User: A phenylalanine on one of the target's strands sits against several parts of my 82-residue minibinder. The target is a bacterial ABC transporter ATP-binding protein.

Target: MSYIIDMVNVNKSYSIGNESLHVLKDINFKVEQGEFVSVLGPSGSGKSTLMNIIGCMDSLDEGSYNLDGNSIEHLRDDDLALVRNEKIGFIFQKYHLIPKYSVIQNVMMPLLIRGVGRDVAFEKAKDKLKMVGLEDRIKHKPNELSGGQQQRVAVARALVSNPAILLADEP

Starting binder: EILIITSKELEKNGLKIPKFNPFENSDGEYGPIALAIDIANIFGVVVIVILEITKEQEDELKSLLKKKDYKGVFELLEEISR

How does the binder sit?

Advisor: All structures here are computer models, and effects on binding are predicted from them, not measured. That phenylalanine is target F36. Both binder strands pair with the target strand carrying it, and the second also pairs with target A164 to E170.

User: What does the mutant I2M/V49A/L77Q/S81R do?

Advisor: It is expected to make little difference. Near the binder's N-terminus, M2 adds contact with target V39, while A49 keeps the second strand's pairing. In the last helix, Q77 trades packing on target L40 for a hydrogen bond to target S38, and R81 reaches target A168's backbone. The start remains the working design.

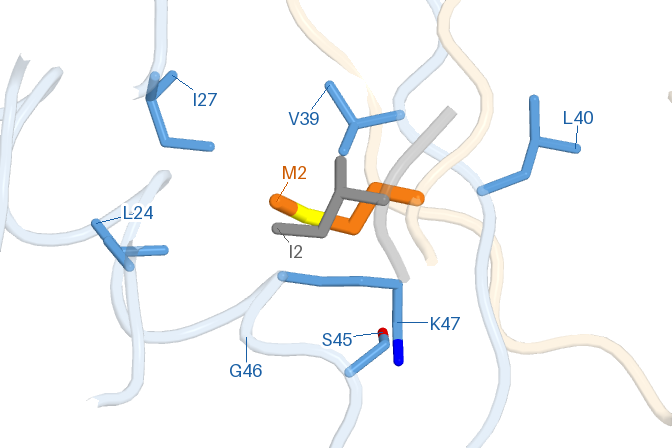
I2M near target V39, S45, G46 and K47, with the old side chain gray, the new one orange and target residues blue. Dashes in these pictures mark polar contacts in a single prediction; the discussion ignores those that don't recur across predictions.

User: And V49F alone?

Advisor: No real change is expected, so it is dropped. The side chain shifts from target F36 to A168, while its backbone stays paired with target V37 and V39. That pairing may matter more than size here.

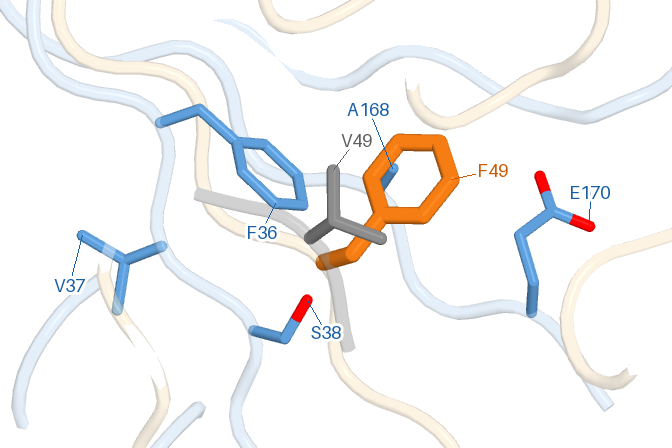
V49F with target F36, V37 and A168.

User: What about I42K, in the second helix?

Advisor: This is expected to help, and it enters the working design. The isoleucine has no stable target contact, and the lysine only grazes target M131, which hardly explains the gain. Elsewhere, binder S7 gains a hydrogen bond to target E35 and binder I17 meets target F36, so the effect may be indirect.

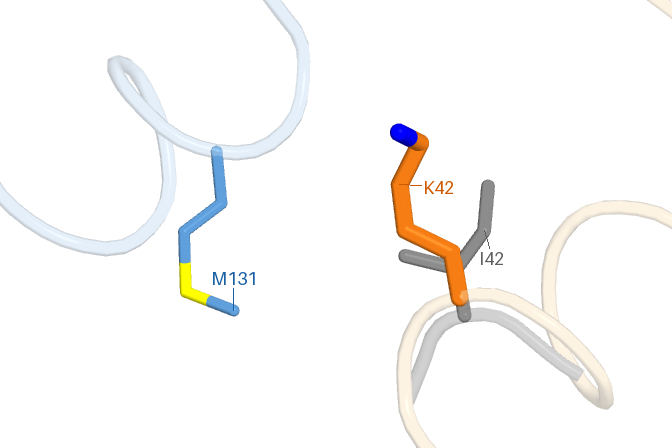
I42K beside target M131.

User: Next is I4H, in the first strand.

Advisor: Expect it to hurt badly. Histidine keeps isoleucine's contact with target F29 and adds V39, but a polar ring probably suits these greasy neighbors poorly. The new contacts from binder S7 and I17 also disappear. Isoleucine stays.

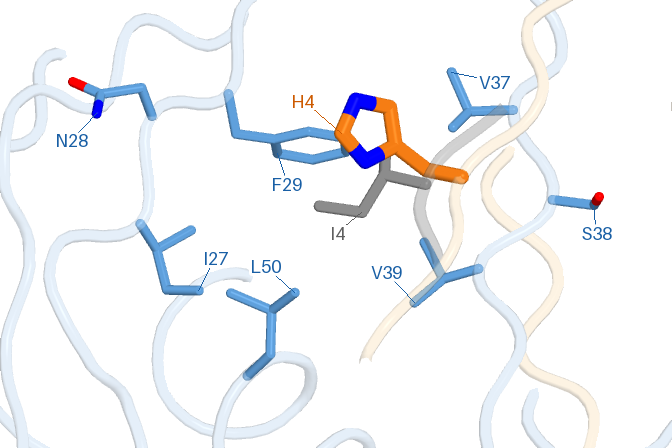
I4H among target F29, V37 and V39.

User: How does G28I/L77I fare?

Advisor: The pair is expected to help and joins the working design. Loop residue 28 brushes target G148 before and after, now also Q151, and I77 lies against target S38 and L40 as leucine does. Binder V45 gains target L159, and binder F74 gains target F36. That nonpolar packing may contribute, but neither change can be credited alone.

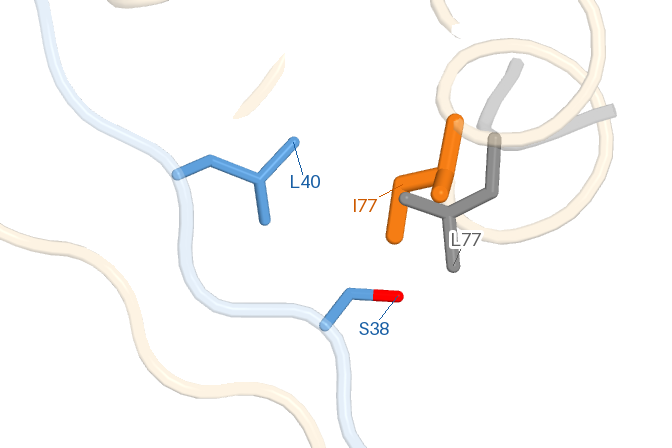
L77I against target S38 and L40.

User: What about G44N, just before the second strand?

Advisor: It is expected to be neutral and is left out. The backbone hydrogen bond to target Q33 persists, and asparagine adds packing there, while binder V45 shifts from target L159 to A164.

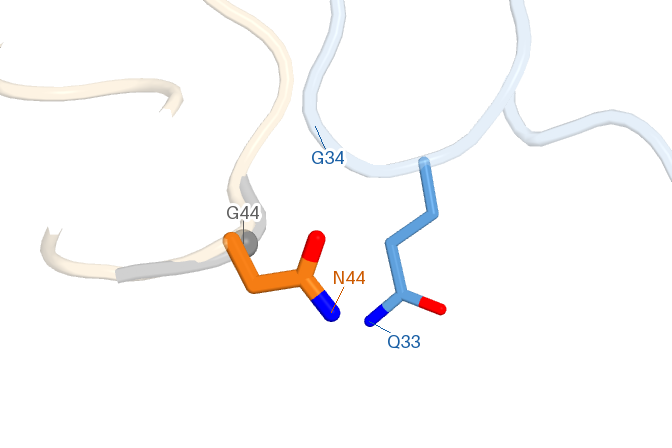
G44N beside target Q33 and G34.

User: And E29P, in the long loop?

Advisor: Predicted binding stays about level, so glutamate remains. Proline gives up the hydrogen bond and packing with target Y95, keeps G147, and settles against G148 and Q151. The exchange may roughly balance.

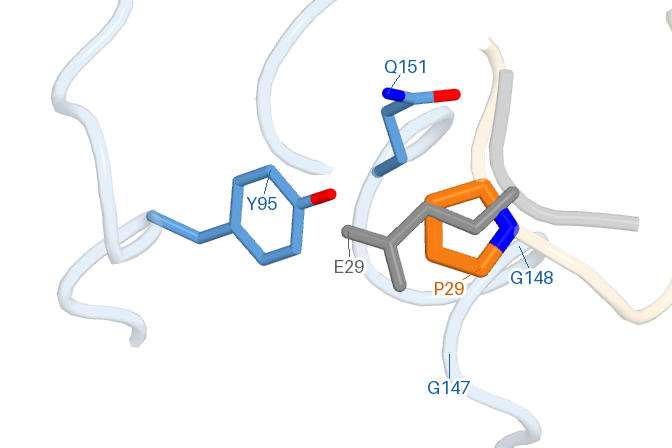
E29P with target Y95, G147, G148 and Q151.

User: Suppose those two are combined, in E29P/G44N/I77L/E78L?

Advisor: Little change is expected, and the working design stands. Binder P29 and N44 behave as they do separately. In the last helix, L77 keeps target L40 but loses S38, and position 78 has no lasting target contact with either side chain.

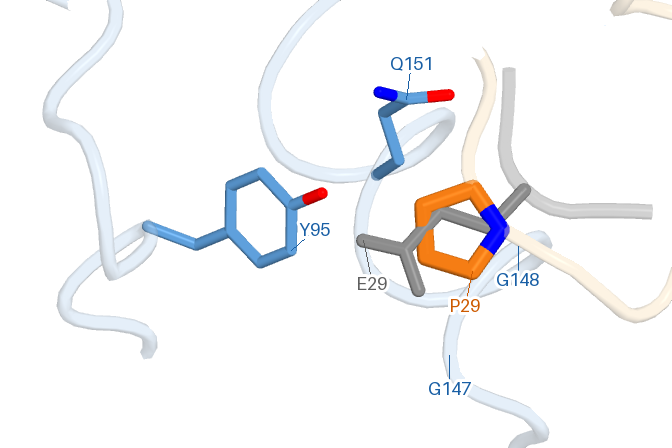
E29P in the combined mutant, near target Y95, G147 and Q151.

User: What does L3I/G44N do?

Advisor: It is expected neither to help nor to hurt, and is not kept. In the first strand, I3 retains the backbone bond to target L40 but loses leucine's packing there, while binder L61 picks up that contact. Binder N44 again rests on target Q33.

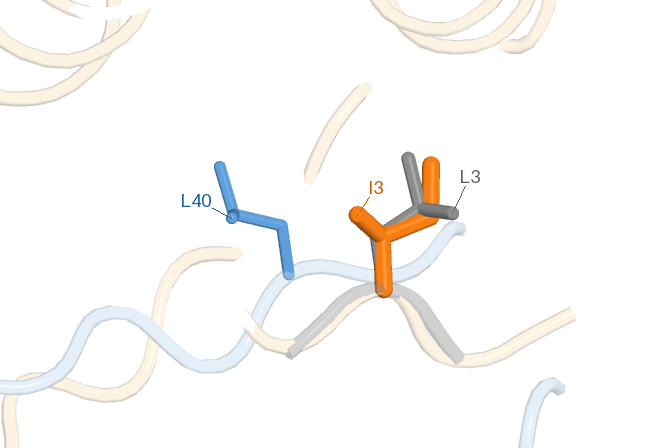
L3I beside target L40.

User: And I39V, in the second helix?

Advisor: The expected effect is negligible, so isoleucine stays. The shorter valine still touches target V155 but no longer reaches L166, suggesting that this contact is dispensable.

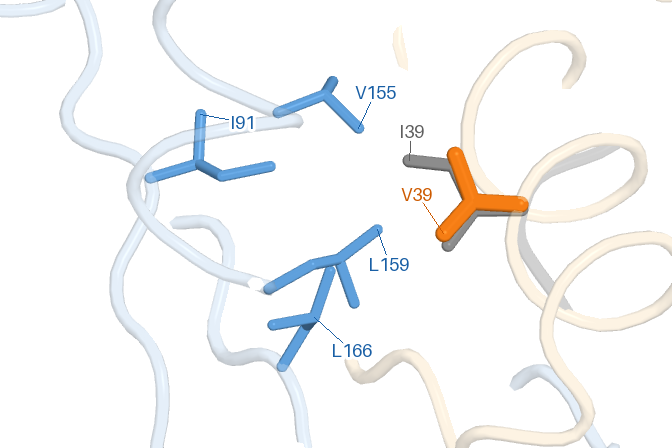
I39V near target V155, L159 and L166.

User: How about L3I/P22V/P32A/E58Q?

Advisor: This mutant is expected to help and becomes the working design. In the long loop, V22 makes a backbone hydrogen bond to target R152 that proline does not, and binder N25 gains one too. Removing proline may let the loop settle there, though no mutant isolates that change. Binder A32 loses proline's contact with target E170, Q58 touches target P42 as glutamate does, and I3 again keeps just its backbone bond.

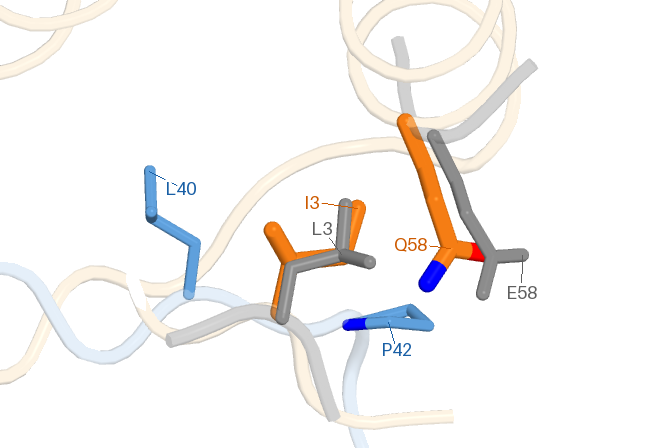
L3I and E58Q with target L40 and P42.

User: What happens with I3E/F23L/I33R/L51M?

Advisor: It is expected to hurt and is set aside. In the strands, binder E3 and M51 preserve the old contacts, and in the second helix R33 adds a hydrogen bond to target S38. But the smaller L23 loses target V132, and binder N25 lets go of target R152. A looser loop could be responsible, as could new charges beside nonpolar surface.

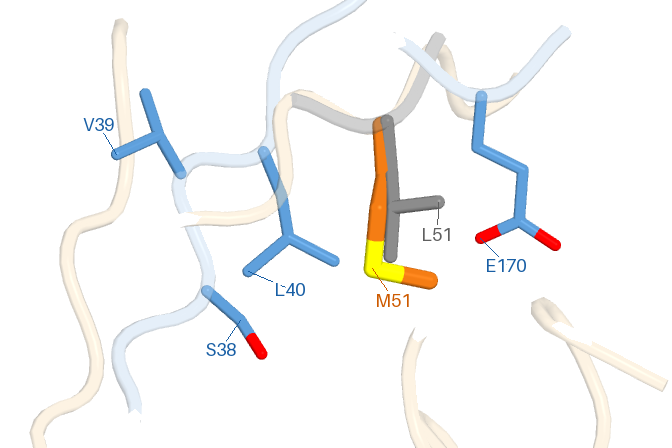
L51M with target S38, V39 and L40.

User: And I2A/F43Y/V47F/I50E?

Advisor: These are expected to hurt a great deal, and none is kept. In the second strand, E50 hydrogen-bonds to target S48 but loses V39 and puts a negative charge near D169, a plausible penalty. Binder A2 gives up packing on target S45, G46 and L50, and Y43 loses target L159. The bulkier F47 adds target F36, I91 and A168, without rescuing the mutant.

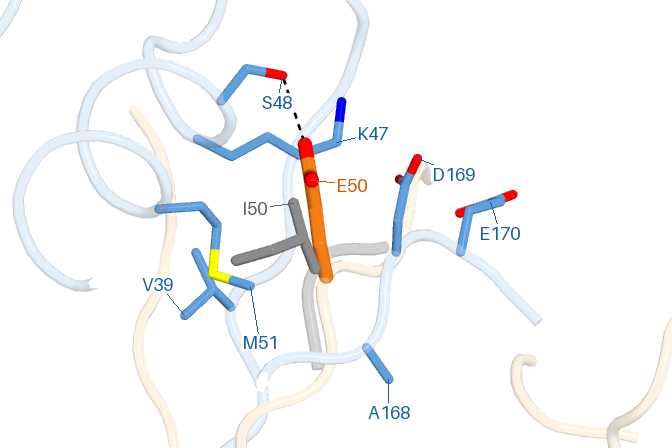
I50E among target V39, K47, S48, M51 and D169.

User: What of K8E/L10S/L35H/V47L?

Advisor: The prediction is that it hurts severely, so the working design is unchanged. In the first helix, E8 replaces a salt bridge to target E32 with likely repulsion from target E32 and E35, and S10 loses target F36. In the second helix, H35 loses target V155 and only skims Q151. Binder L47 keeps valine's contacts, making it a less obvious suspect.

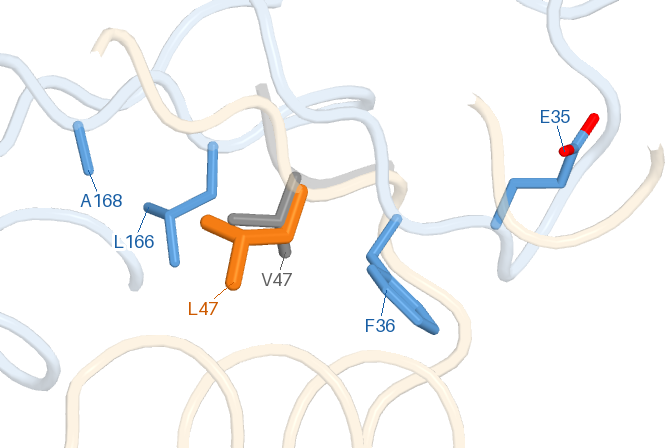
V47L with target E35, F36 and L166.

User: How does K8H/I37W/L51F/I53T do?

Advisor: It is expected to hurt and is not adopted. Binder H8 hydrogen-bonds to target E32 without the salt bridge, which may be part of the cost. Binder W37 still lies on target F36, but binder L10 leaves it, perhaps through crowding. At the second strand's end, F51 adds target S38, and T53 trades packing on target G41 for another hydrogen bond to it.

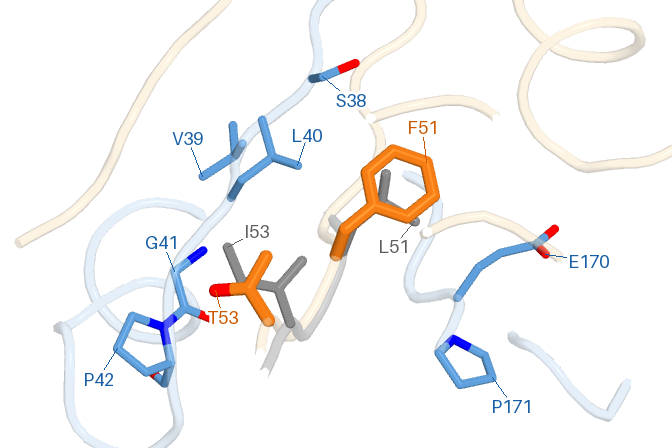
L51F and I53T with target S38, L40 and G41.

User: And E1D/N25R/L35A/F43Y?

Advisor: No clear shift is expected, so these are left out. Binder D1 still only grazes the target, and R25 keeps the backbone bond to target R152. Binder A35 loses target Q151 and V155, while binder Y30 gains contact with that glutamine. Here Y43 holds both target M131 and L159, so tyrosine can apparently fit.

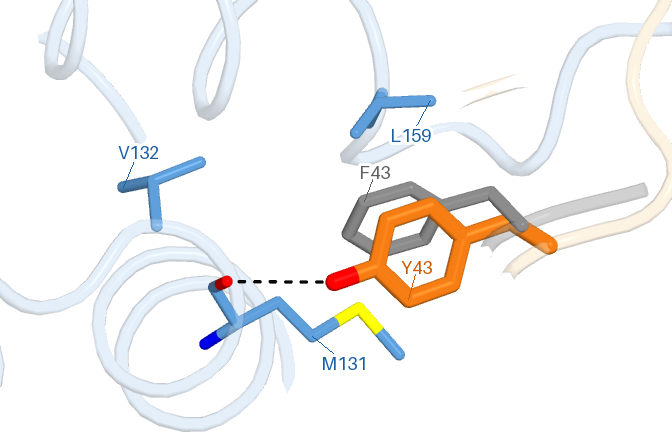
F43Y with target M131, V132 and L159.

User: Which design comes out best overall?

Advisor: The one carrying L3I/P22V/G28I/P32A/I42K/E58Q/L77I. It is predicted to bind far better than the start, with a confidently modelled interface.

Final binder: EIIIITSKELEKNGLKIPKFNVFENSDIEYGAIALAIDIANKFGVVVIVILEITKEQQDELKSLLKKKDYKGVFELIEEISR

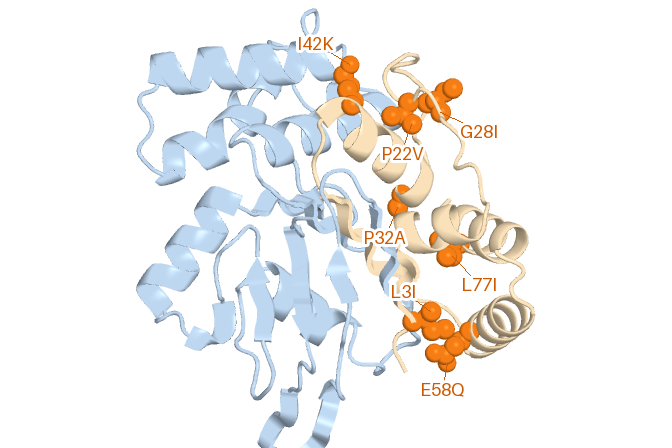
The final complex, with the target pale blue, the binder pale orange and side chains that differ from the start as orange spheres.

User: So what does this target want from a binder?

Advisor: The predictions favor backbone pairing along target E35 to G41 and A164 to E170, chiefly through binder 46 to 53, supported by nonpolar side chains. They favor aliphatic residues at binder 2, 4 and 50, and nonpolar cover for target F36 from binder 10, 17, 33, 37 and 74. Lysine suits binder 8, opposite acidic target E32, and is also favored at 42. The long loop does well with its backbone bonded to target R152 and binder F23 against target V132 and V155. Binder 29, 39, 44 and 49 tolerate the changes tried.

The clearest thing to avoid is histidine at binder 4. The predictions also argue against acids at binder 8 and 50, facing target acids, and against stripping the packing around target F36, though that evidence comes from mutants with several changes.